# Design review: a minibinder for an Acidobacteriota SET domain protein

Target, a SET domain-containing protein from an Acidobacteriota bacterium: MRRFQTRAGPGRGRSDPGSDPGSDPGSDPGSDPGSRAAQSGARLMSKRMTRRGGLPGIVRRRSPVHGFGVFAVERIRKNARIIDYAGELVRNDDCEAREARYLADGCVWVFRVNRSWSRDAAVGGNIARFINHSCTPNCWFEVVDKTIWIRARRDIRRGEELTYDYSIIGERTIPCRCRPGCPNKI

Starting design, a 91-residue minibinder: MKYEVYNLLKTNDGDYVAALKTNSLDPNLLELVVLDPKGDIESFLITKEDFEKKKEEAKKEDPSEISEEKFSEEEKEEIIAKIIKLLNEPQ

Here is the predicted structure of the unmutated complex.
Amino acid sequence: MRRFQTRAGPGRGRSDPGSDPGSDPGSDPGSDPGSRAAQSGARLMSKRMTRRGGLPGIVRRRSPVHGFGVFAVERIRKNARIIDYAGELVRNDDCEAREARYLADGCVWVFRVNRSWSRDAAVGGNIARFINHSCTPNCWFEVVDKTIWIRARRDIRRGEELTYDYSIIGERTIPCRCRPGCPNKI
Amino acid sequence: MKYEVYNLLKTNDGDYVAALKTNSLDPNLLELVVLDPKGDIESFLITKEDFEKKKEEAKKEDPSEISEEKFSEEEKEEIIAKIIKLLNEPQ
Repeated sequence: MRRFQTRAGPGRGRSDPGSDPGSDPGSDPGSDPGSRAAQSGARLMSKRMTRRGGLPGIVRRRSPVHGFGVFAVERIRKNARIIDYAGELVRNDDCEAREARYLADGCVWVFRVNRSWSRDAAVGGNIARFINHSCTPNCWFEVVDKTIWIRARRDIRRGEELTYDYSIIGERTIPCRCRPGCPNKI
Repeated sequence: MKYEVYNLLKTNDGDYVAALKTNSLDPNLLELVVLDPKGDIESFLITKEDFEKKKEEAKKEDPSEISEEKFSEEEKEEIIAKIIKLLNEPQ
């Protein structure tokens, strides 16, 4: 079990896509509308998503309801490693100014690794930096050495948004907006 | 935010496709960013191997479908800067 937390500042001011009080026990999405990518059938990968070797497929896209999120493009089994949270390895003592700047822009991109180090996804980050918070998450994270792994907490259906709980930080000063009226702080 | 560019392509439909390197533990992972002509952006993960395979498949189906050699350096810089700006916008 990990106790490291994403360092938090004031709230980011966006709502979670969909107010979902607990999306866990849903059935698998039996039907898939299919890949509609091929209007002409010749487009490069702009309209297709592919499973990559060994790791589940995910995509970042704009939600029809609100902001950007990261979504599963295939079923992801419980406990699967999805992706590491990439970013420049920086000392915690050197993070204050950059974290304040990111938070003023509504972003939480510095992810604590341990007492001495964090990963700053603004530099060399990957898609994991866009995974949103939920109080009822379908993901969690594990730190191994200085690698932060995002992992499925339960089976995740195709099309479901990936989330993990930001609120395990000790201060809990940012209002949670995972759903309208959420009383929690992260 | 700094990105290291692995490849930049333009499709016949006017999309820009930027494959960006990451500091991910797996050095073969790329973040593939698609910017359409309307300015909408989408990104997903792909391995270098899968990216090259899909690029070759697209070229076999239509040799004019993608172009990576038609960019001036100025155009490349402008497109990458636009992509980085869009990726960094608050959610």

The site centres on the target strand I58 to R62, which pairs with binder strand 4 through a backbone hydrogen bond between binder S43 and target R60. Beside it, binder L45 rests against target R52, I58, I83 and I127, and binder E31 forms a salt bridge with target R129. The binder loop from T22 to L25 reaches target G124, N126, D84, T147 and W149, while binder helix 1 leans on target M45.

All structures and changes in binding described here are computational predictions, unconfirmed by measurement. Edits always refer to binder residues.

## Strand 4 and its surroundings

With F44->Y + L87->A, predicted binding is stronger than for the starting design. On strand 4, Y44 keeps the phenylalanine's contact with target V59 and also reaches V73. In helix 2, L87 only grazes the target, whereas A87 makes backbone hydrogen bonds to target R60 and R129. The smaller side chain may let the helix approach, though the pose shifts and neither edit is isolated. This variant becomes the current lead.

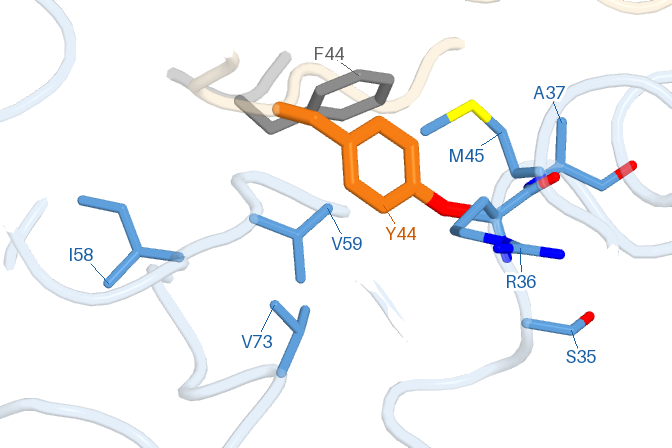
F44->Y near target I58, V59 and V73, with the old side chain gray, the new one orange and target residues blue. Dashes in these pictures mark polar contacts in a single prediction; the discussion ignores those that don't recur across predictions.

L25->K + D50->E outperforms the current lead in silico. Loop residue K25 lies against target T147 and W149 as the leucine does, and adds a backbone hydrogen bond to target D84. In helix 1, D50 hardly meets the target, but the longer E50 forms a salt bridge with target R52, so extra reach plausibly helps. The pose shifts again, and binder K2 pairs with the backbone of target A122 and G124. Both edits are carried forward.

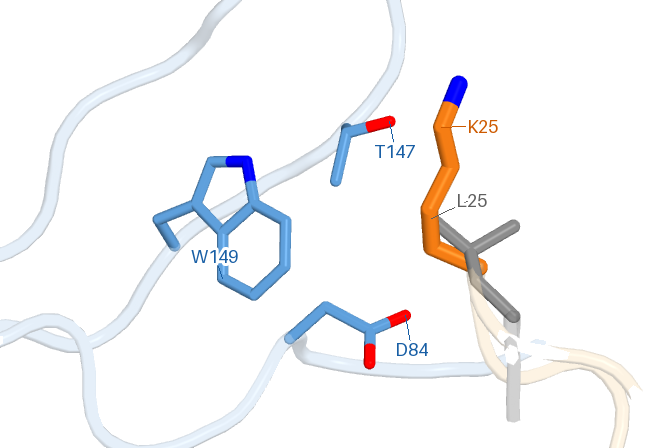
L25->K beside target D84, T147 and W149.

Predicted affinity falls with E42->D + E57->H. The shorter D42 on strand 4 loses the glutamate's packing against target R61, and H57 in helix 1 gives up a salt bridge with target R48. Either loss could matter on this arginine-rich surface. The current lead stays.

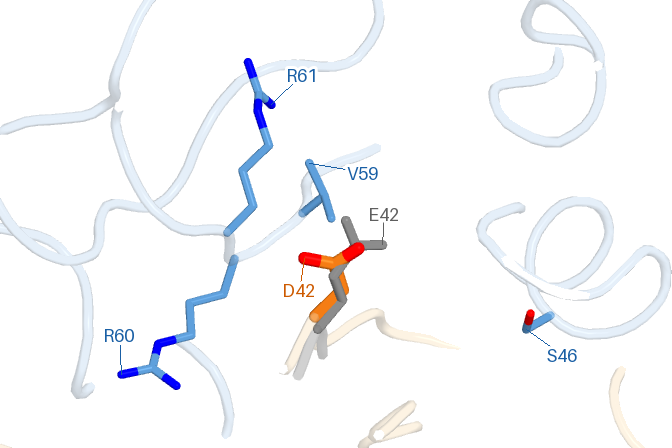
E42->D near target V59, R60 and R61.

T22->V + E42->S underperforms by a wide margin in silico and is set aside. Loop residue V22 keeps the threonine's contact with target N126 but loses G125, while S42 still touches target R61, now without a negative charge. The pose moves and binder K2 loses its backbone pairing, so the cost may extend beyond the edited positions.

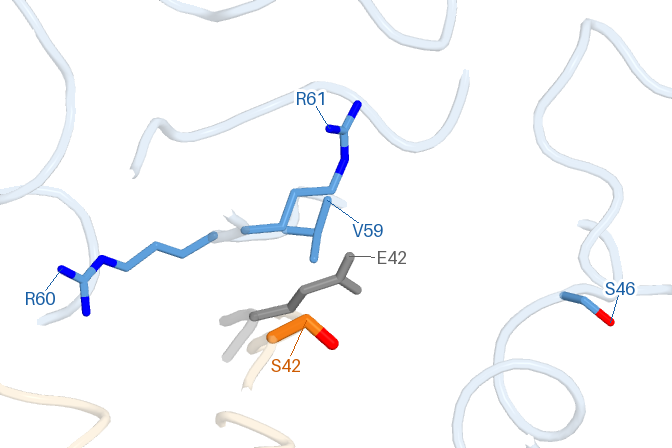
E42->S near target S46, R60 and R61.

For K25->L + Y44->F + E65->Y, predicted binding is weaker. L25 retains the contacts with target D84 and W149 but loses T147. F44 keeps target V59 and adds M49, and loop position 65 is marginal with either side chain. These small differences do not clearly explain the result. K25, Y44 and E65 remain in the current lead.

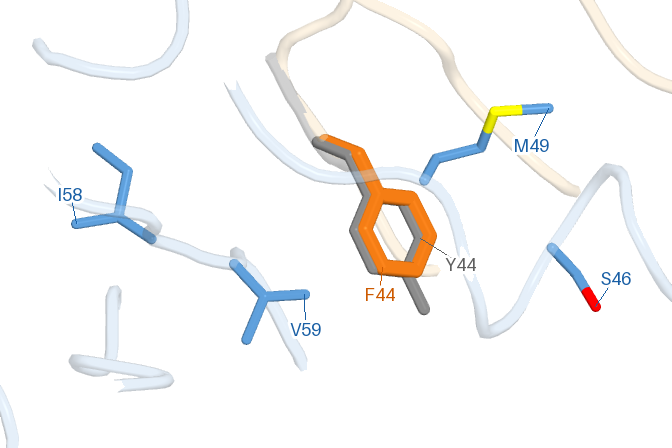
Y44->F among target S46, M49, I58 and V59.

## The surface around target D84 and the target's A42 helix

D15->V + S24->N makes predicted affinity fall sharply, and neither edit is kept. On strand 2, V15 gains a contact with target A42 where the aspartate has no steady partner. In the loop, S24 hydrogen-bonds to target D84, while N24 merely brushes target G124. Binder K2 also loses its backbone pairing. The larger amide may fit poorly where a small hydroxyl sits well.

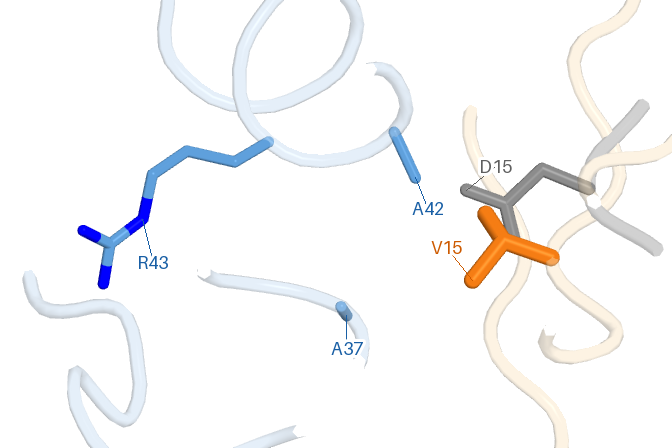
D15->V near target A37, A42 and R43.

Predicted binding is much weaker with L29->K + E65->D. On strand 3, L29 scarcely touches target I83, whereas K29 packs against target L55 and forms a salt bridge with D84. Position 65 stays peripheral. However, the pose shifts and binder K2 again loses its backbone bonds, which suggests that a new charge pair can come at the expense of the wider fit. The current lead is unchanged.

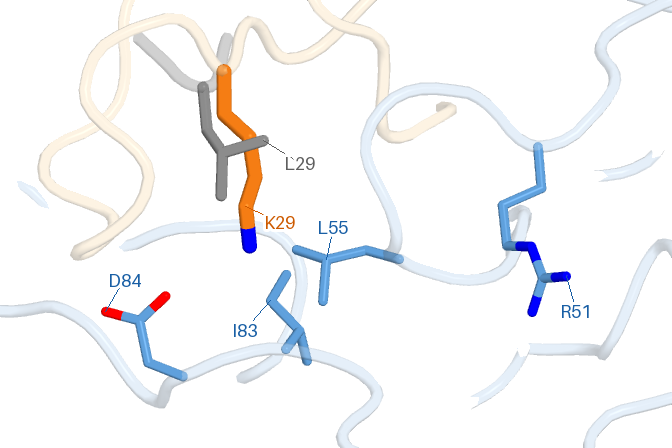
L29->K among target R51, L55, I83 and D84.

## The patch at target I83 and I127, and the binder's helices

L45->M + D62->F outperforms the current lead by a large margin in silico. On strand 4, binder M45 keeps the leucine's contacts with target I83 and I127 and trades I58 for N126. Binder S24 switches its hydrogen bond from target D84 to N126. A flexible, unbranched side chain may suit this partly hydrophobic patch. Loop position 62 has no steady contact before or after, which points toward the methionine without isolating it. Both edits join the current lead.

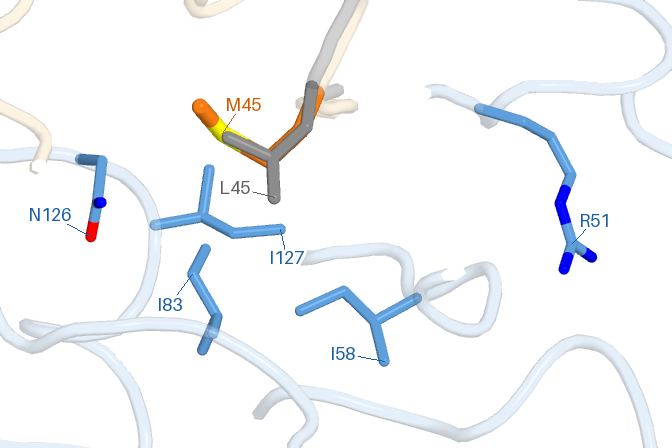
L45->M among target I58, I83, N126 and I127.

E68->L + E77->K leaves predicted affinity about level. Neither loop position 68 nor position 77 in helix 2 has a steady target contact with either side chain, which probably explains why the charge changes are tolerated. They are not carried forward.

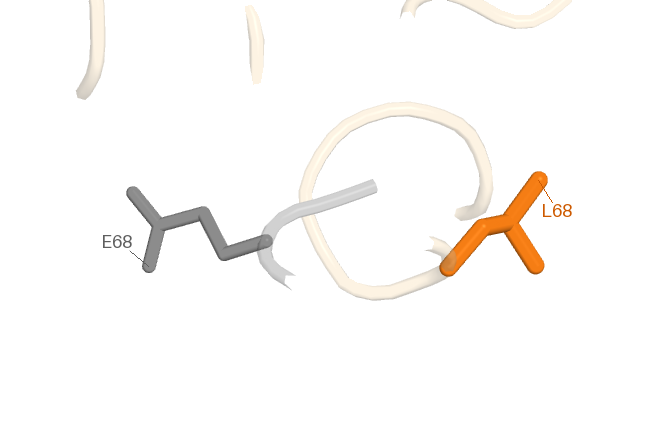
E68->L, with the old binder laid onto the new pose and no target residue close enough to draw.

Predicted affinity rises with V34->I + K54->R + A58->V. On strand 3, I34 reaches target S46 where the valine has no steady partner. In helix 1, K54 packs against target M45 and M49, while R54 keeps the former contact and hydrogen-bonds to the backbone of target M45, K47 and R48, a role suited to its guanidinium group. V58 packs against target L44 and M45, where the alanine only skims L44. The larger side chains appear to close gaps along this target helix, and the variant becomes the current lead.

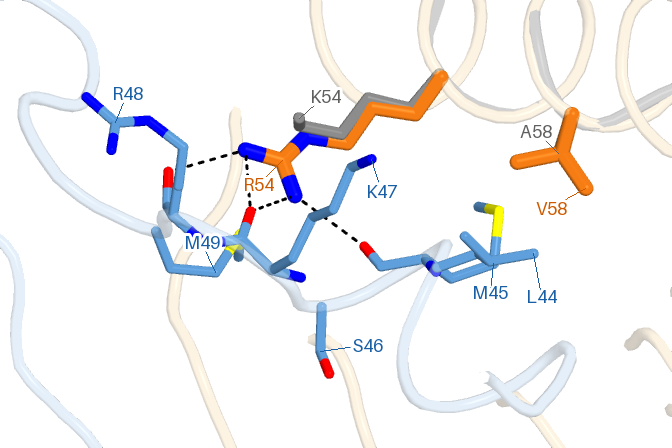
K54->R and A58->V alongside target L44, M45, K47 and R48.

With S43->E + M45->I, predicted binding is far weaker. E43 preserves the strand pairing with target R60 and adds a salt bridge to it. I45 keeps target I83 and I127 but loses R52 and N126, and the salt bridge between binder E31 and target R129 disappears. The shorter, branched isoleucine may fill the patch less well, although E43 could share the cost. Both edits are dropped.

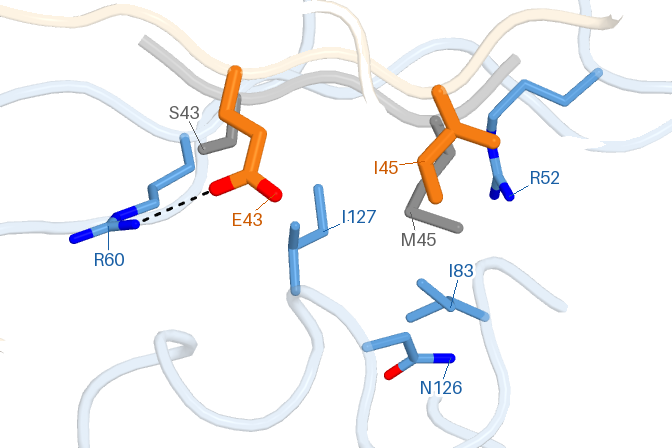
M45->I and S43->E with target R52, R60, I83, N126 and I127.

## The binder's 22–25 loop and the neighbouring strands

N23->K + R54->K performs about the same as the current lead in silico and does not replace it. K23 retains the asparagine's contacts with target G87 and G124, including the backbone bond, and adds target E88. K54 still packs against target M45, but of the arginine's hydrogen bonds it keeps only that to target K47. Unless the edits offset each other, the arginine's fuller network is dispensable.

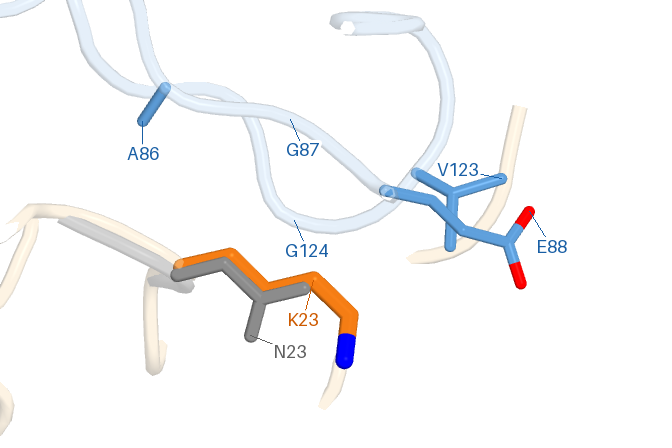
N23->K near target G87, E88 and G124.

Predicted binding is essentially unchanged by K25->Y + L29->W. Y25 reproduces the lysine's contacts with target D84, T147 and W149, suggesting that a positive charge is not required there. W29 packs against target R52, L55 and W149, where the leucine only grazes R52. Meanwhile binder D40 loses its salt bridge with target R62, so gains and losses may cancel. The current lead stays.

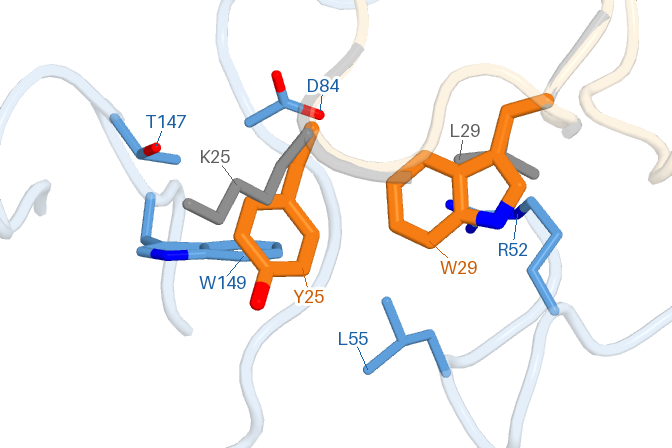
K25->Y and L29->W among target R52, L55, D84, T147 and W149.

S24->A + E31->H underperforms heavily in silico and is not adopted. A24 lacks the hydroxyl that bonds to target N126. On strand 3, H31 touches target N126 but loses the glutamate's packing against target I127 and its salt bridge with R129. The pose shifts, consistent with these polar contacts helping to position the binder, though their effects cannot be separated.

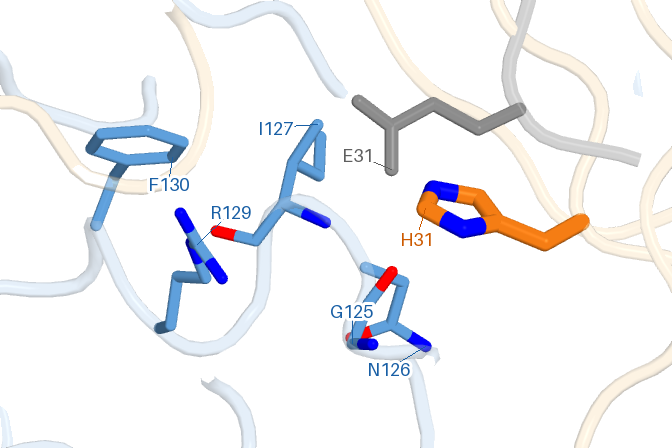
E31->H near target N126, I127 and R129.

Predicted affinity falls steeply with M45->L + R54->G. Binder L45 keeps only target I83, losing R52, N126 and I127. G54 forfeits the arginine's hydrogen bonds and its packing against target M45, and glycine may also loosen helix 1. Either edit could account for much of the drop, and both are discarded.

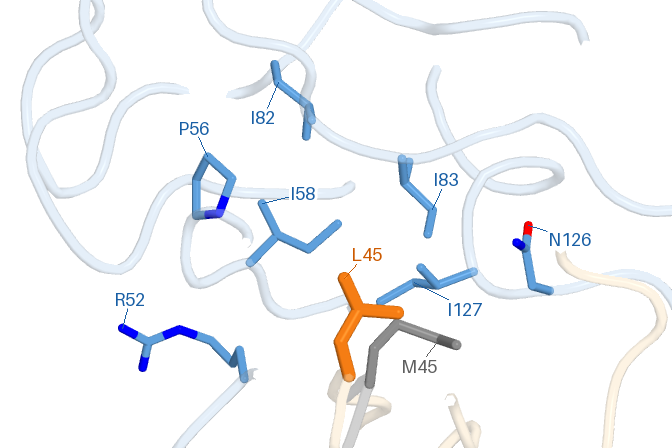
M45->L among target R52, I83, N126 and I127.

## What the target favors

The best design overall carries L25->K + V34->I + F44->Y + L45->M + D50->E + K54->R + A58->V + D62->F + L87->A. Its predicted binding is far stronger than that of the starting design, and its interface is modelled with confidence.

Final design: MKYEVYNLLKTNDGDYVAALKTNSKDPNLLELVILDPKGDIESYMITKEEFEKRKEEVKKEFPSEISEEKFSEEEKEEIIAKIIKLANEPQ

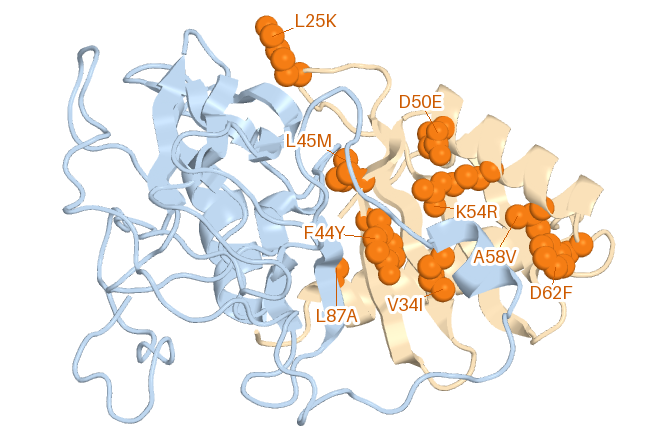
The final complex, with the target pale blue, the binder pale orange and side chains that differ from the start as orange spheres.

Because every variant combines edits, preferences at single positions are inferences. The predictions favor a binder that pairs strand 4 with target R60 through position 43 and places methionine at 45, against target R52, I83, N126 and I127. They favor an aromatic residue at binder position 44 over target V59, glutamates at 31 and 42 facing target R129 and R61, and a small hydroxyl at 24.

Along the target helix at L44 and M45, the predictions favor arginine or lysine at binder position 54 and modest hydrophobic bulk at 34 and 58. Lysine or tyrosine at 25 can cover target T147 and W149, and alanine suits position 87.

They argue against leucine or isoleucine at binder position 45, glycine at 54, and replacing S24, E31 or E42. Edits that displace the binder's N-terminus from target A122 and G124 also fare poorly. A new salt bridge, as at binder position 29 or 43, is not enough to raise predicted affinity when established contacts are lost along with it.